Researcher: A tyrosine on one strand of our target, a DUF4738 domain-containing protein from Bacteroidaceae, meets both helices of the starting minibinder.

Target sequence: MMKNIVYMLACVSVLFLSACSSKSKDGSDMQVLMQDSTEVAGPQRMQVSDVKTTFTYKGKEYRSSVVRQPDESLPVVTDEQGGKFIDNRITLRIMSGGKQVVDKVFTKESFASLVDARFMKYAILEGLVFDQTTPGGMIYAASVCYPQSDLYVPIRLTITADGNISMAKEELMEDYQPDSIR

Starting binder: DDDDFNYFEFFMNKAIRYFRLLREKKARGGADDPELDAEIEEAYREYKEARERFLANWRRLNQ

Folding the sequences together gives this model.
Amino acid sequence: MMKNIVYMLACVSVLFLSACSSKSKDGSDMQVLMQDSTEVAGPQRMQVSDVKTTFTYKGKEYRSSVVRQPDESLPVVTDEQGGKFIDNRITLRIMSGGKQVVDKVFTKESFASLVDARFMKYAILEGLVFDQTTPGGMIYAASVCYPQSDLYVPIRLTITADGNISMAKEELMEDYQPDSIR
Amino acid sequence: DDDDFNYFEFFMNKAIRYFRLLREKKARGGADDPELDAEIEEAYREYKEARERFLANWRRLNQ
């Protein structure tokens, strides 16, 4: 199930090593970079996002708020090149008829059972968005992602009118990949 | 103004459309359907382009 993710991580590592080796040939640049250690921006972070959505589910109006914010209390993620990233906290609030249906805080660890531990070490919680309603529930999509890359684990959340949340990895990328499109 | 545009949400909306089409293809047993296949190709291109724009904007905002 995590086979494609492992391959992508390996490919990314090789590419980074090639780029690093081509730049490491200039030792004077290394000294300048060390003297300009402030040139390295502090940990990178995603923008704060607060997305509000109104939708109808089973004849009732629901109001959804998804707030993603960098959370400096979470472990900093360090990539293989030494880049540092602040991980995110996401707060999902869903209201209907003045009643709070969901009030839940997510971190990447909320999805630990769905994501390989090796991938999780290098990942951040990238986001959560409303998808659609289905007979089975209100659908949200989440991304646990190797920062600034195309390596991410899509996660499908299904939320019932009672506020029960079930989560599953989106396996369509493994089962049906347009390999011929690559 | 680019700072007001939600590049991540735009990307995820394109990704969601792509995933919906893949689910439809799988529900049909992967059968050939030129119209659905064309929609899948378009959704894939838009999804990848939106991802690139989101990543480029993120790098620009952090240097």
């Amino acid at each position: 199930m995590m086979k494609n993710i492992v391959y992508m991580l390996a490919c990314v590592s090789v590419l980074f090593l090639s780029a690093c080796s081509s730049k490491s040939k200039d030792g004077s640049d290394m000294q300048v970079l060390m003297q300009d250690s402030t040139e390295v921006a502090g940990p990178q972070r995603m923008q704060v996002s607060d997305v509000k959505t109104t939708f109808t589910y089973k004849g009732k109006e629901y109001r959804s708020s998804v707030v993603r914010q960098p959370d400096e209390s979470l472990p900093v993620v360090t990539d293989e090149q030494g880049g540092k990233f602040i991980d995110n906290r996401i707060t999902l609030r869903i209201m209907s008829g003045g009643k709070q249906v969901v009030d839940k805080v997510f971190t990447k660890e909320s999805f630990a059972s769905l994501v390989d531990a090796r991938f999780m070490k290098y990942a951040i919680l990238e986001g959560l968005v409303f998808d659609q309603t289905t007979p089975g529930g209100m659908i949200y999509a989440a991304s646990v992602c190797y920062p600034q890359s195309d390596l991410y684990v899509p996660i499908r959340l299904t939320i019932t009118a009672d506020g029960n949340i079930s989560m599953a990895k989106e396996e369509l990328m493994e089962d049906y990949q347009p390999d011929s499109i690559r | 103004d680019d700072d007001d545009f939600n590049y991540f949400e735009f990307f995820m909306n394109k990704a969601i459309r792509y995933f919906r089409l893949l689910r439809e293809k799988k529900a049909r047993g992967g059968a050939d359907d030129p119209e659905l296949d064309a929609e899948i190709e378009e959704a894939y291109r838009e999804y990848k382009e939106a991802r690139e724009r989101f990543l480029a904007n993120w790098r620009r905002l952090n240097q």

Modeller: That is the target's Y152. Every structure and binding effect we discuss is computed, not measured. Each step alters the template, the best binder so far.

Researcher: Start with F8->L, in the first helix. F8 lies against the target's E126, G127 and V129.

Modeller: The predicted effect is positive, and L8 enters the template. It touches the target's M46 and E126, while binder M12 gains target G127, A142 and S143. The smaller side chain may let the methionine settle against the strands, apparently outweighing lost contacts at binder K48 and W58.

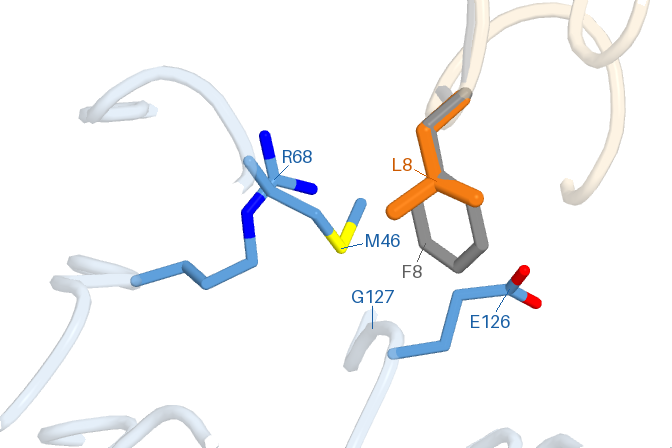
F8->L by target M46, R68, E126 and G127, with the old binder overlaid on the new pose (old side chain gray, new orange, target blue). The close-ups each come from a single predicted structure, whose polar contacts are dashed; the text follows the consensus of the predictions, so the two can differ.

Researcher: And E41->K? E41, in the second helix, rests on target P178.

Modeller: The ranking holds level. Lysine also reaches P178, suggesting that charge matters little here.

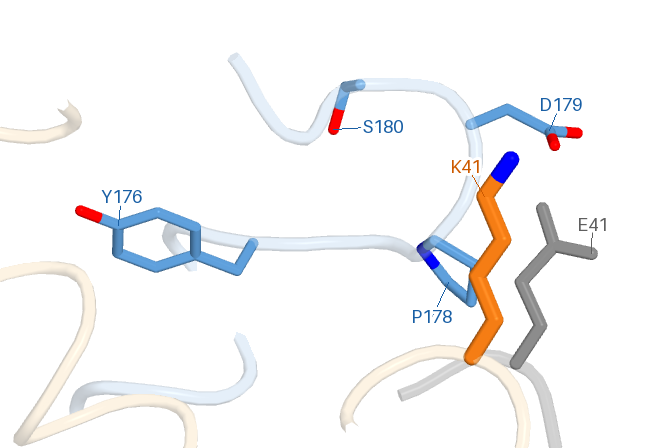
E41->K with target Y176, P178, D179 and S180.

Researcher: What about F5->P, in the opening loop, where F5 has no lasting target contact?

Modeller: The predicted effect is neutral. Proline only grazes target Q47, and its rigid backbone is probably tolerable just ahead of a helix.

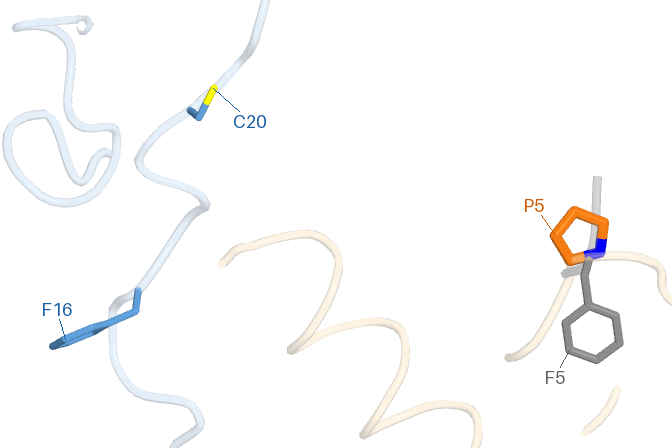
F5->P with target F16 and C20.

Researcher: R53->Q changes a second-helix residue with no regular partner on the target.

Modeller: It ranks about the same. Glutamine finds none either, so the lost charge probably has little bearing on the interface.

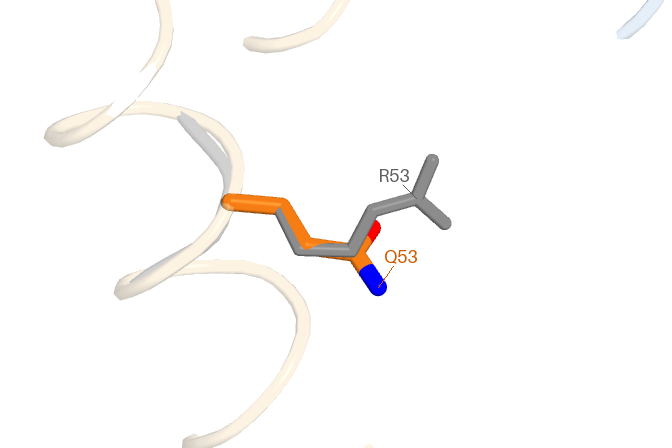
R53->Q, with the old binder overlaid on the new pose and no target residue near enough to draw.

Researcher: How does Y18->V fare? This first-helix tyrosine leans on target M173.

Modeller: No real change is predicted. Valine keeps that contact, so the ring seems dispensable.

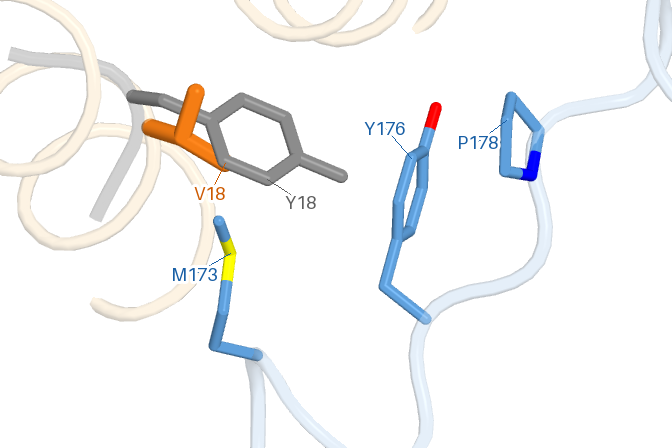
Y18->V with target M173, Y176 and P178.

Researcher: Take E49->D, in the second helix. E49 makes no consistent contact with the target.

Modeller: It ranks alongside the template. The shorter acid keeps the charge and likewise stays unengaged.

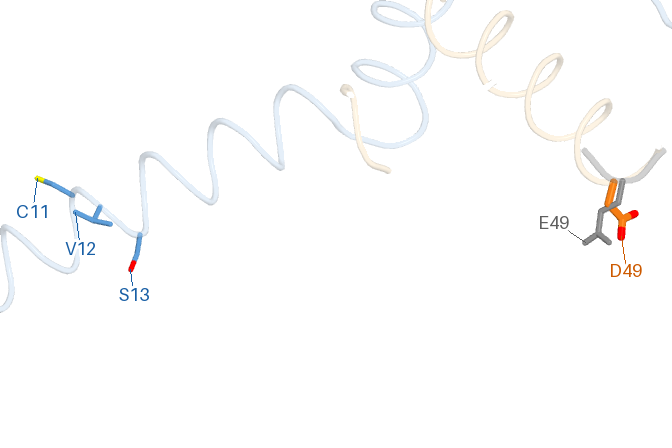
E49->D with target C11, V12 and S13.

Researcher: What of I16->E? I16, in the first helix, sits against target V129, D131 and A141.

Modeller: That design ranks worse. Glutamate still touches D131 and A141 but loses V129, and the binder shifts. Its negative charge lies near the target's D131 and E170, so repulsion and lost hydrophobic contact are the likely costs. The template keeps isoleucine.

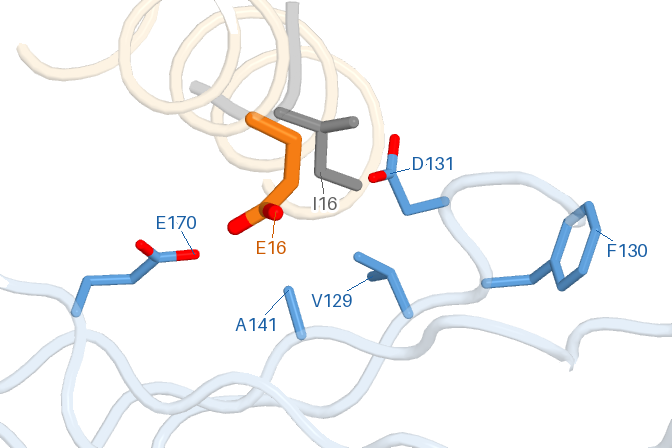
I16->E with target V129, F130, D131, A141 and E170.

Researcher: Y7->R replaces a first-helix tyrosine that has no stable hold on the target.

Modeller: The predicted effect is negligible. Arginine skims target V51 and the binder moves. A hydrogen bond to target S49 passes from binder N6 to E9, one of several exchanges that may cancel out.

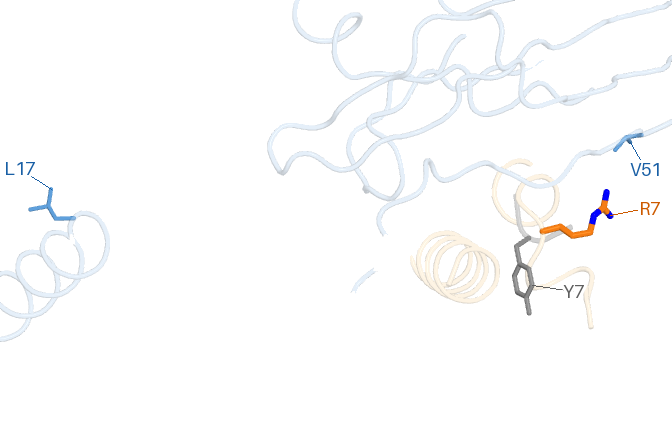
Y7->R with target L17 and V51.

Researcher: And E41->A, at the glutamate beside target P178?

Modeller: The ranking stays put. Alanine gives up P178, so this contact appears to contribute little, whether glutamate or lysine makes it.

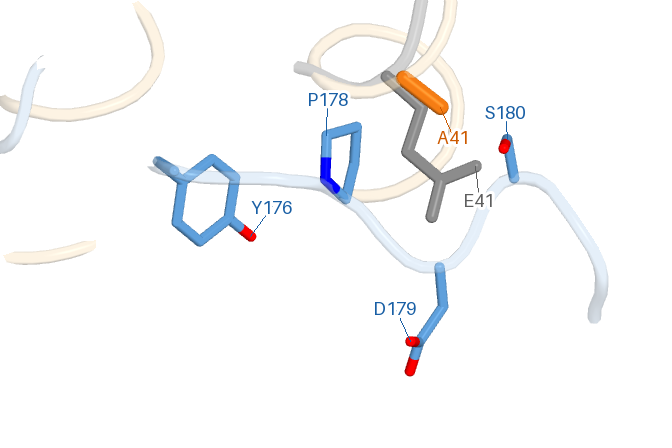
E41->A with target Y176, P178, D179 and S180.

Researcher: Consider Y47->S, in the second helix. Y47 hydrogen-bonds to target Y152 and presses against both it and M173.

Modeller: This ranks better, and the template now carries S47 with L8. Serine has no sustained target contact, but the binder repositions: its F19 gains target L172, and its K26 forms a salt bridge with target E171, while some other contacts lapse. Removing the ring may permit a more favorable placement, though the contacts alone do not establish why.

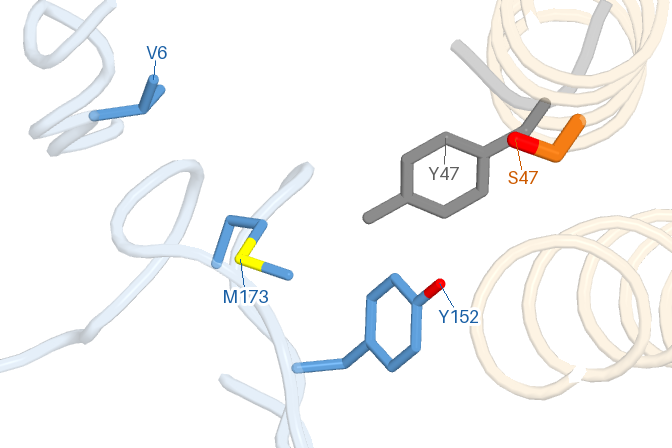
Y47->S with target V6, Y152 and M173.

Researcher: What does L61->F do? L61, late in the second helix, meets target Q47.

Modeller: Its predicted effect is neutral. Phenylalanine spans target R45, M46 and Q47, but the binder shifts and its W58 loses target Q44 and F85. Those losses may offset the broader contact.

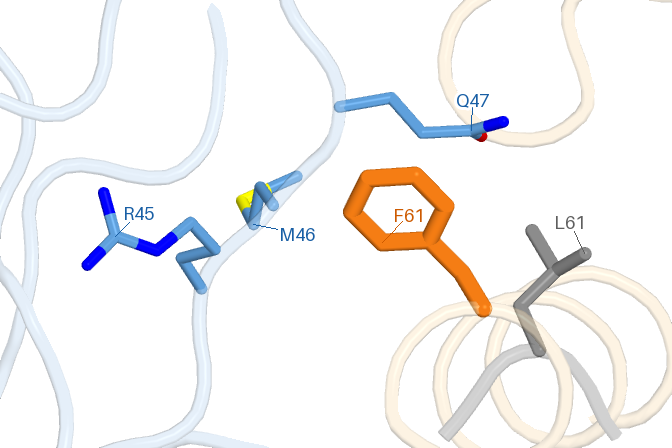
L61->F with target R45, M46 and Q47.

Researcher: E9->N alters a first-helix residue lying on target V51 and V129.

Modeller: It ranks much as the template does. Asparagine retains only V129, so neither glutamate's reach nor its charge seems essential.

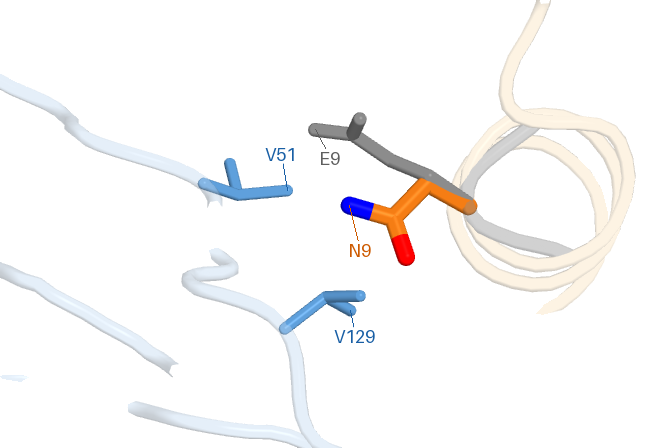
E9->N with target V51 and V129.

Researcher: And Y18->I? In this template, Y18 merely brushes target L172 and D175.

Modeller: The ranking is essentially unchanged. Isoleucine reaches target M173, as valine did, so this position seems to accept different hydrophobic shapes.

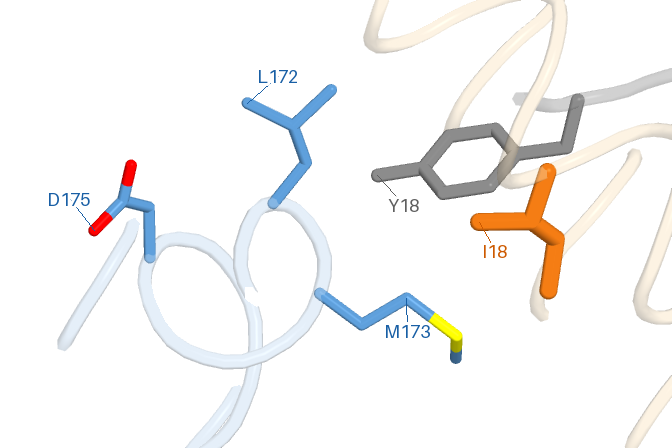
Y18->I with target L172, M173 and D175.

Researcher: How about F11->V? F11, in the first helix, rests against target Y152.

Modeller: The predicted effect is negative, so F11 stays. Valine has no dependable target contact and is probably too short to replace the aromatic packing. Binder E9 gains a salt bridge with target R68, evidently not enough to compensate.

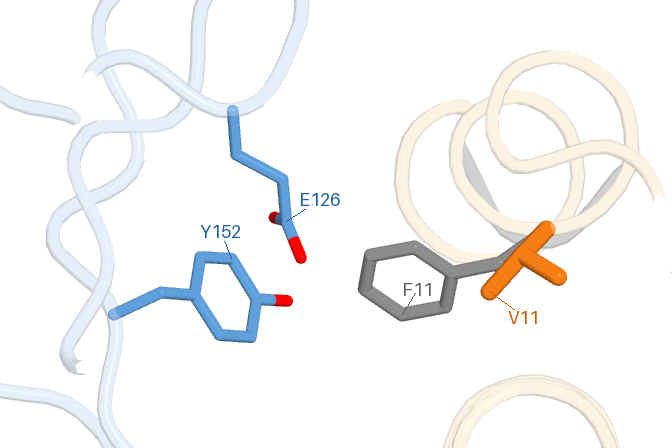
F11->V with target E126 and Y152.

Researcher: R59->L changes a second-helix arginine that only skims target Q148.

Modeller: It ranks no differently. Leucine's contact with Q148 is just as slight, which probably leaves little to gain or lose.

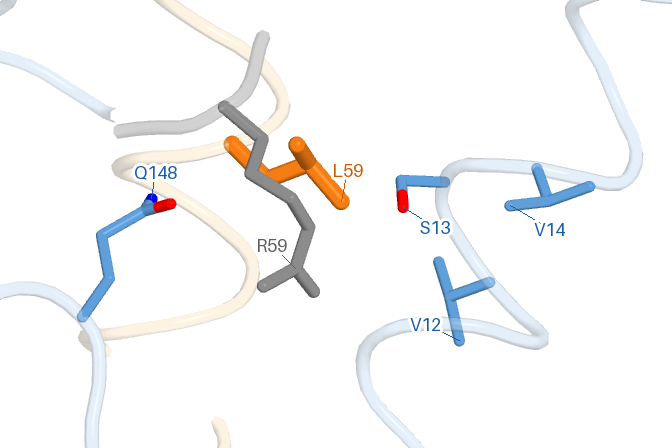
R59->L with target V12, S13, V14 and Q148.

Researcher: And Q63->N, in the binder's tail, where Q63 has no persistent target contact?

Modeller: The predicted effect is flat. Asparagine just grazes target L9, and shortening a terminal amide plausibly matters little.

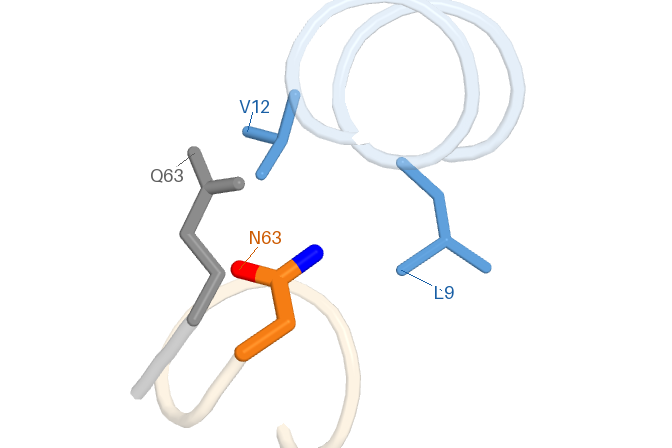
Q63->N with target L9 and V12.

Researcher: Which design comes out on top?

Modeller: The one carrying F8->L and Y47->S. It ranks far better than the start, and its predicted interface is confident.

Final binder: DDDDFNYLEFFMNKAIRYFRLLREKKARGGADDPELDAEIEEAYRESKEARERFLANWRRLNQ

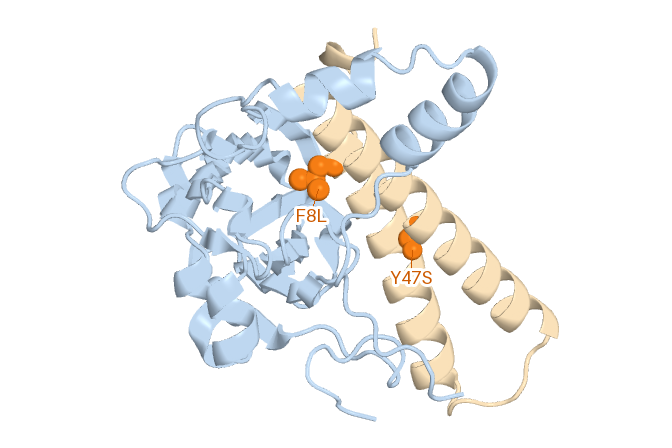
The whole final complex, with the target pale blue, the binder pale orange and the changed side chains as orange spheres.

Researcher: So what does this target want?

Modeller: The predictions favor hydrophobic first-helix side chains along its strands: binder L8 by target E126, M12 across G127, V129 and A141 to S143, I16 on A141, and aromatic F11 against Y152. Binder F19 covers target P154 and L172, while W58, in the second helix, fits among target M46, F85, I124, P147 and Q148.

Positive binder residues meet the target's acids: R20 pairs with D131, R23 with D131 and E170, K26 with E171, and R51 with E126. These residues, like M12, F19 and W58, are never substituted, so their importance is inferred from contacts.

The predictions favor leucine over phenylalanine at binder position 8 and serine over tyrosine at 47, so extra bulk need not help. They argue against an acid at 16, beside the target's own acids, and against trading the ring at 11 for a short side chain.